Shaping a nanobody interface on steroid delta-isomerase

An aspartate lying among hydrophobic side chains distinguished the site examined on the steroid delta-isomerase of Saccharopolyspora terrae. The binder was a nanobody, numbered, like the target, sequentially along its chain. All structures and effects on binding described here came from computation rather than experiment.

Target sequence: MLDYAAPQHFPRASAPMNDVMERYIANINDPDPEFAATAFADSYTGEDPVGTGLLELTRQGSMFDLDLFDVPFTPKKAELIAPVRTTFANSAAMAFTFWAEVDGREITIDIIDVMTFDADGKIVHIDAHWGVNTIRLVD

Starting nanobody: EVQLVESGGGLVQAGGSLRLSCAASGSISSVLLVGWYRQAPGKQRVVVASISSVGTLKYSNSVKGRFTISRDNAKNTVYLQMNSLKPEDTAVYYCWLIGWFQAFYWGQGTQVTVSS

Predicted complex (target, then binder):
């Protein structure tokens, strides 16, 4: 097998992003406050979904309630659709299905997250790609 | 901005009970996890109890069977019922939550002191 990941003309990412992305999904399903406290830069940003405005977050500052709908929603679980896609830079993407309850009804949303990492391997930015075409009622 | 305000701490004799409350200024129905940790002076914080968005409960081994976490989403309030208190339970107790983007937030804490 050729080791094409080593050629000298490709940039090298400084962080092992695959495990962090997988643990992000696992932490939706079985949340661990230690992951939430340690996986992120002291300040980080996100947009969810992309096109609705940049959120500025801190590890000890504010929690933003995302009003994704006119009514409250409750997260239920998330599952990767495919393996995490890393790059030759400090950026990675993943596709997953997100289950939630909204106004007494269960929905799924198929989401692609693109994350950016700093040199220490901490998450500094999340773009969540989804829209009305990826929302489905469950039964 | 969500604010968390703990109350219900105080001085209690060993074997006694206290009920801690944590009032959130915003909705807690959409958060991934709410919980309590405690921190004695000069020590690392220790997670005591948590309850997930789907109702999964977790407790540290040191408090299982003695403490009960609960939540009232209509009142945006989290509770910690502490029974059979011991001097080693003396600490500042902090309510915390994990929200969307896994943002982590905690309150200013309430002191619990258990005398022998």
């Amino acid at each position: 097998m050729l080791d094409y990941a080593a050629p000298q003309h490709f940039p090298r990412a400084s962080a092992p992003m695959n495990d962090v992305m997988e643990r992000y999904i696992a932490n939706i399903n079985d949340p661990d406050p230690e992951f939430a406290a340690t996986a992120f830069a002291d300040s980080y940003t996100g947009e969810d979904p992309v096109g609705t405005g940049l959120l500025e977050l801190t590890r000890q500052g504010s929690m933003f309630d995302l009003d994704l709908f006119d009514v409250p929603f409750t997260p239920k679980k998330a599952e990767l659709i495919a393996p995490v896609r890393t790059t030759f830079a400090n950026s990675a993407a993943m596709a997953f299905t997100f289950w939630a309850e909204v106004d007494g009804r269960e929905i799924t949303i198929d989401i692609i997250d693109v994350m950016t990492f700093d040199a220490d391997g901490k998450i500094v930015h999340i773009d969540a790609h989804w829209g009305v075409n990826t929302i489905r009622l469950v039964d | 901005e969500v604010q968390l305000v703990e109350s219900g701490g105080g001085l209690v004799q060993a074997g006694g009970s206290l009920r801690l409350s944590c009032a959130a200024s915003g909705s807690i129905s959409s958060v991934l996890l709410v919980g309590w940790y405690r921190q004695a002076p000069g020590k690392q914080r220790v997670v005591v109890a948590s309850i997930s968005s789907v109702g999964t409960l977790k407790y540290s081994n040191s408090v299982k069977g003695r403490f009960t976490i609960s939540r009232d989403n209509a009142k945006n309030t989290v509770y910690l019922q502490m029974n059979s208190l011991k001097p080693e339970d003396t600490a500042v107790y902090y309510c915390w939550l994990i929200g969307w983007f896994q943002a982590f937030y905690w309150g200013q804490g309430t002191q619990v002191t258990v005398s022998s």

The first design made the change p.Leu32Asn in CDR1, where leucine had rested against target Ile28 and Pro75. It tended to worsen predicted binding. The nanobody shifted and asparagine only grazed these residues, suggesting that a polar amide suited this nonpolar patch poorly.

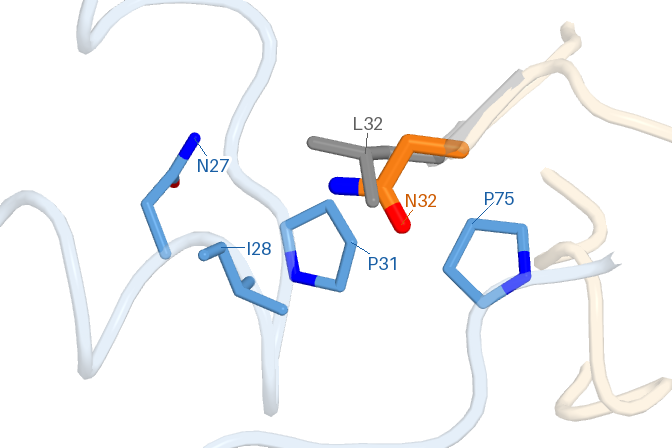
The p.Leu32Asn change, with the old side chain gray, the new one orange, and target Asn27, Ile28, Pro31 and Pro75 blue. These views use one predicted model apiece and draw its polar contacts as dashes; the description keeps to bonds found in a majority of the models.

The next design combined p.Ile98Gln and p.Phe104Glu in CDR3. Both original residues had contacted target Pro33, and the isoleucine also met Ala36. Versus the starting nanobody, it was predicted to bind better, and it became the current lead. Gln98 hydrogen-bonded to target Asn27 and the Asp32 backbone, whereas Glu104 made little contact. The polar pairing may have helped, but neither change was tested alone.

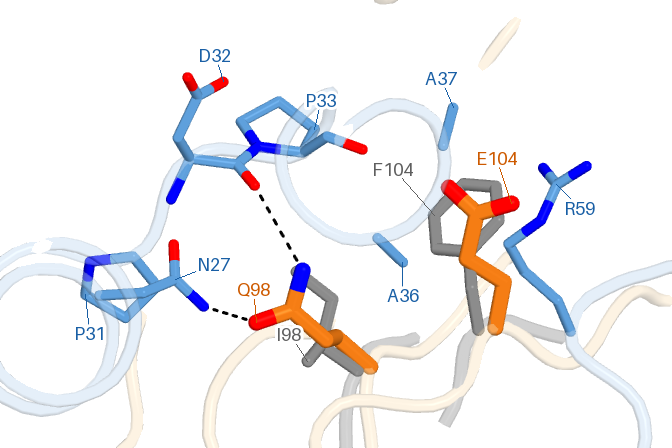
The p.Ile98Gln and p.Phe104Glu changes beside target Asn27, Asp32, Pro33 and Arg59.

On this background, p.Leu32Asn again replaced the leucine touching target Ile28 and Pro75. It rendered the modelled nanobody far less sticky. Asparagine settled against target Pro31 instead, apparently a poor exchange for leucine's hydrophobic contacts.

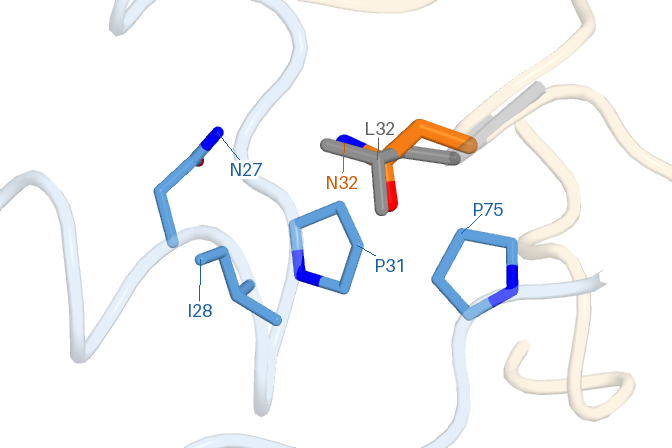
The p.Leu32Asn change near target Ile28, Pro31 and Pro75.

Another design paired p.Leu32Ala, at the same patch, with p.Glu104Asp, where glutamate had skimmed target Pro33, Ala36 and the Arg59 loop. The pair greatly hurt predicted binding. Both shorter residues made only glancing contact. Lost leucine packing would fit the asparagine results, although aspartate may have contributed.

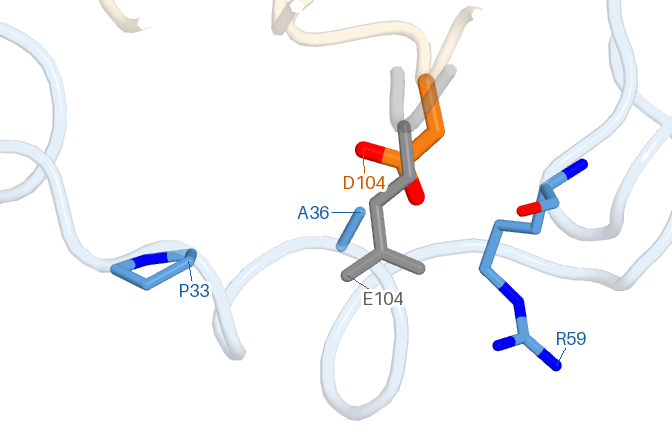
The p.Glu104Asp change with target Pro33, Ala36 and Arg59.

In CDR3, p.Tyr105Ile replaced a ring lying against target Ser62, Met63 and Phe64. It tended to leave predicted binding alone and was not retained. Isoleucine kept the Met63 contact and binder Trp106 reached target Gln60, so the ring seemed dispensable.

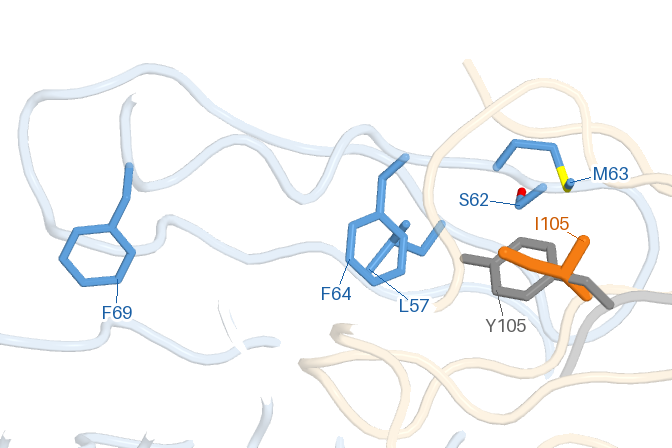
The p.Tyr105Ile change beside target Ser62, Met63 and Phe64.

Next, p.Val54Gly removed a CDR2 side chain touching target Lys76, while p.Gln98Ile reverted the glutamine bonded to target Asn27 and Asp32. Versus the current lead, the design was predicted to bind far worse. Neither replacement preserved those interactions, and binder Trp100 lost its hydrogen bond to target Asp48. Either change could have been responsible.

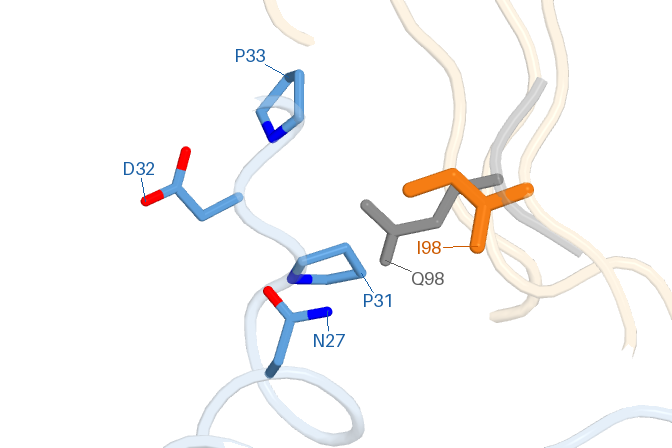
The p.Gln98Ile change near target Asn27, Asp32 and Pro33.

Within CDR3, p.Leu97Ile altered a residue with no lasting target contact, and p.Gln102Leu one that hydrogen-bonded to target Asn27 and leaned on Phe35 and Phe40. Together they left the modelled nanobody about as sticky as before, and the current lead stood. Ile97 remained unengaged, while Leu102 met both phenylalanines, its hydrophobicity perhaps offsetting the lost bond.

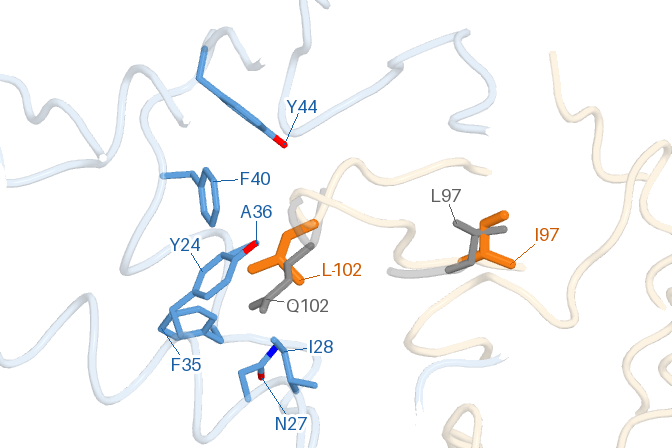
The p.Leu97Ile and p.Gln102Leu changes with target Asn27, Phe35 and Phe40.

The following design joined p.Ser53Leu in CDR2 with p.Phe101Lys in CDR3. Serine had hydrogen-bonded to the target's Pro75 backbone, and phenylalanine had nestled among target Gly46, Asp48, Leu55, Leu57 and Ile126. The changes severely hurt predicted binding. Leu53 touched target Thr74 and Pro75 without that bond, and Lys101 formed a salt bridge with Asp48 but abandoned most of the ring's partners. Both losses plausibly mattered.

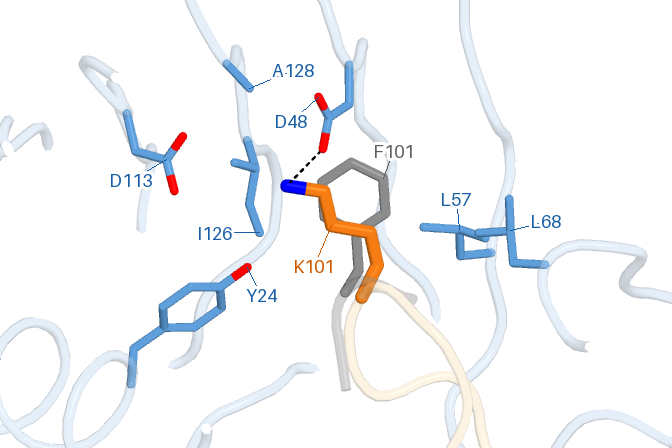
The p.Phe101Lys change among target Asp48, Leu57, Leu68 and Ile126.

In CDR1, p.Ser29Arg lengthened a residue that had only brushed target Thr74 and Pro75. It tended to weaken computed binding. Arginine nevertheless gained a salt bridge to target Asp67 and hydrogen bonds to the Phe69 and Phe73 backbones, so the contacts did not explain the result.

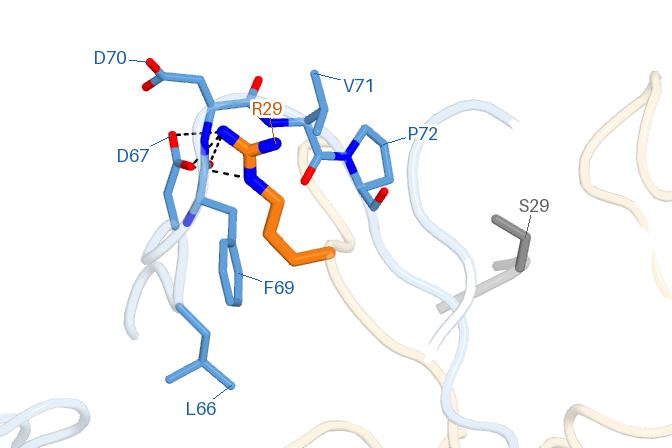
The p.Ser29Arg change near target Asp67 and Phe69, with the old binder superimposed on the new pose.

Nearby, p.Leu33Phe enlarged a side chain spanning target Pro31 and Pro33. Against the current lead, it was predicted to bind much worse. The ring met target Ile28, Asp30 and Pro31 but left Pro33, and binder Gln98 lost its bond to target Asp32. Phenylalanine was probably too bulky to sit as leucine had.

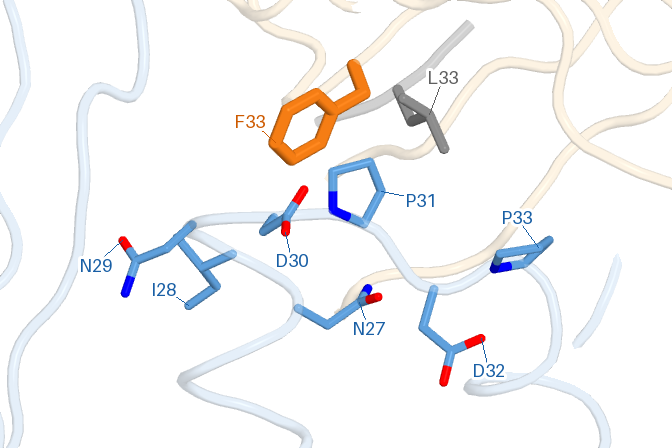
The p.Leu33Phe change beside target Ile28, Asp30, Pro31 and Pro33.

The CDR2 change p.Ser52Trp replaced a small residue in contact with target Pro31. It made the nanobody far less sticky in the prediction. No reliable binding arrangement emerged, leaving crowding by the large indole a conjecture.

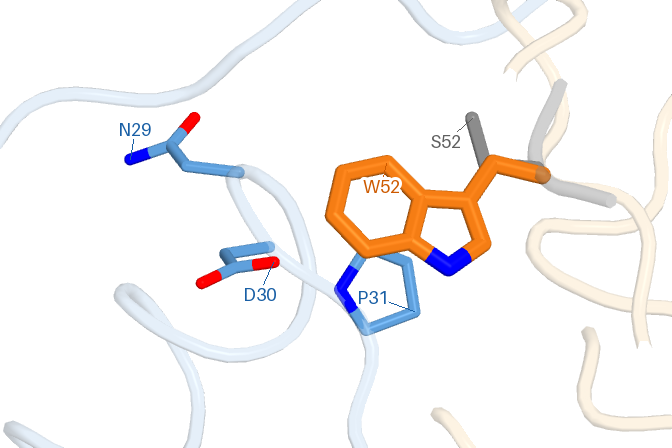
The p.Ser52Trp change with target Asn29, Asp30 and Pro31.

At the adjacent position, p.Ser53Ile exchanged the serine bonded to the target's Pro75 backbone. The change sharply hurt predicted binding. The complex was too uncertain to interpret, but a branched hydrocarbon cannot supply a hydroxyl's hydrogen bond, which offered a likely reason.

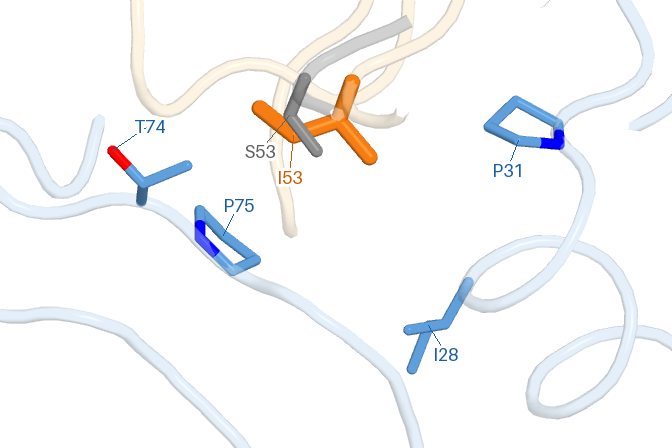
The p.Ser53Ile change near target Thr74 and Pro75.

Then p.Leu33Ile and p.Ser53Asp together varied the residues facing the target's proline pair and Pro75 backbone. They tended to worsen computed binding greatly. Ile33 retained target Pro31 and Pro33, but Asp53 lost the hydrogen bond, and contacts with target Ile28, Asp32 and Lys76 lapsed elsewhere. A carboxylate's inability to donate a hydrogen bond may have been partly responsible.

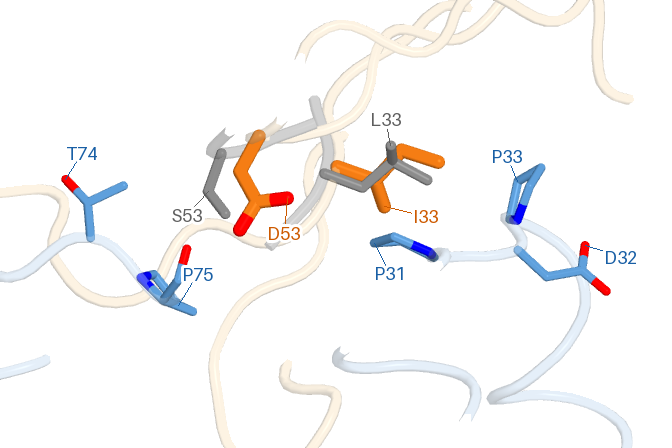
The p.Leu33Ile and p.Ser53Asp changes with target Pro31, Pro33 and Pro75.

The same proline-facing leucine and backbone-bonded serine were replaced in p.Leu33Phe with p.Ser53Gly. Relative to the current lead, this design was expected to bind far worse. Its placement was uncertain, although it combined a ring already disfavored alone with removal of the hydroxyl.

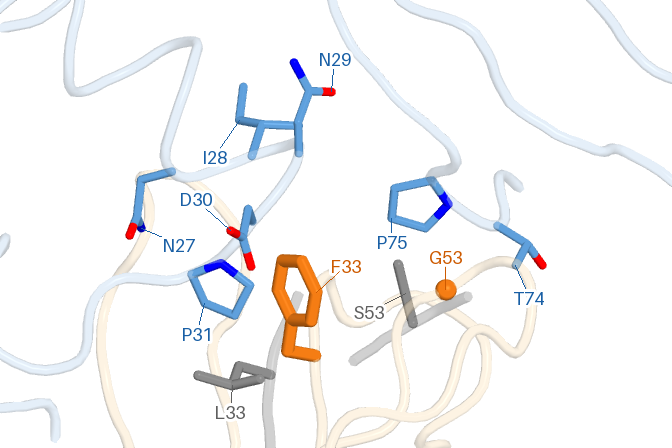
The p.Leu33Phe and p.Ser53Gly changes near target Ile28, Pro31 and Pro75.

Back in CDR3, p.Ala103Val enlarged a residue that had scarcely reached target Tyr44 and Thr58. It rendered the modelled nanobody stickier and was carried into the current lead. Valine contacted target Leu57, probably filling spare hydrophobic space. Binder Glu104 and Trp106 also gained hydrogen bonds to target Gln60, although Gln98 released target Asp32.

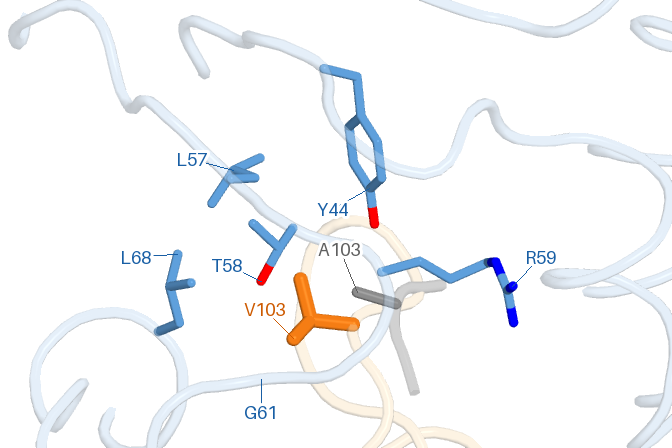
The p.Ala103Val change beside target Tyr44, Leu57 and Thr58.

With p.Phe101Pro, the substituted residue was one whose backbone hydrogen-bonded to target Tyr44 and whose ring occupied the pocket lined by Leu55, Leu57 and Ile126. The change greatly hurt predicted binding. Proline merely grazed target Tyr24, and binder Val103 lost target Leu57. Lacking both an aromatic ring and a backbone NH, proline presumably could reproduce neither interaction.

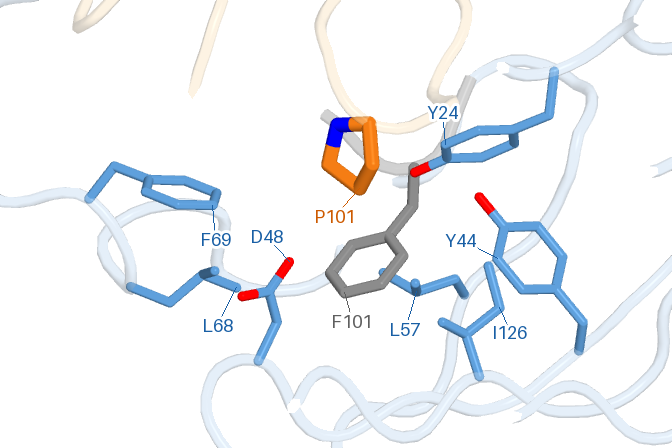
The p.Phe101Pro change among target Tyr24, Tyr44, Leu57 and Ile126.

A further design coupled p.Ser30Gly, at a CDR1 serine lightly touching the target around Phe73, with p.Phe101Glu in that pocket. It tended to worsen predicted binding. Gly30 stayed peripheral. Glu101 kept the backbone bond to target Tyr44 and added a hydrogen bond to Tyr24, but lost the ring's packing and brought negative charge near Asp48. These were plausible costs, though glycine's share was not isolated.

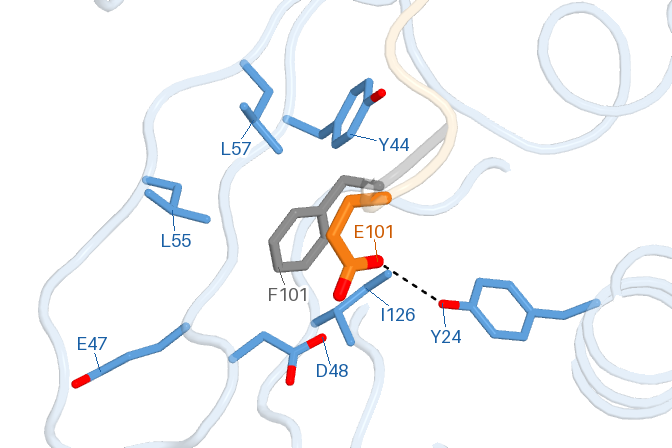
The p.Phe101Glu change with target Tyr24, Tyr44 and Asp48.

The best design overall carried p.Ile98Gln, p.Ala103Val and p.Phe104Glu. It was predicted to bind far better than the start, with moderate confidence in its modelled interface.

Final nanobody: EVQLVESGGGLVQAGGSLRLSCAASGSISSVLLVGWYRQAPGKQRVVVASISSVGTLKYSNSVKGRFTISRDNAKNTVYLQMNSLKPEDTAVYYCWLQGWFQVEYWGQGTQVTVSS

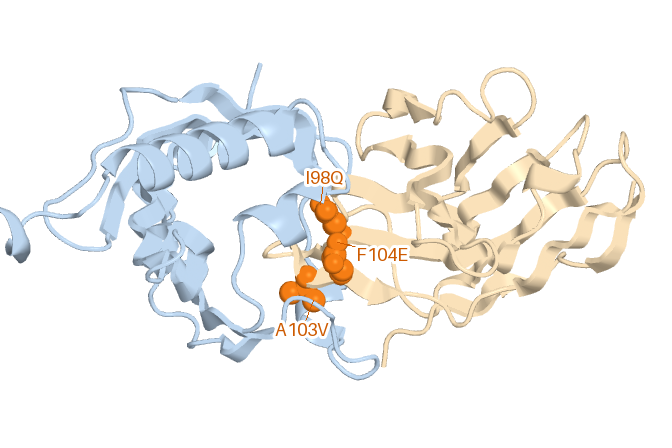
The final complex, with the target pale blue, the binder pale orange, and the side chains from p.Ile98Gln, p.Ala103Val and p.Phe104Glu as orange spheres.

Taken together, the predictions favored a binder with closely fitted hydrophobic residues: Phe101 in the pocket beside target Asp48, Val103 against target Leu57, and Leu32 and Leu33 on the target's Ile28 and prolines. They favored small serines at binder positions 52 and 53, the latter bonding to the target backbone. Polar Gln98 and Glu104 were favored as a pair, with the glutamate ultimately engaging target Arg59 and Gln60, while positions 97, 102 and 105 tolerated the aliphatic replacements tried. The predictions disfavored designs with a polar or shortened residue at 32, arginine at 29, large rings at 33 or 52, no hydroxyl at 53, or proline or either charge at 101, even where a new salt bridge formed.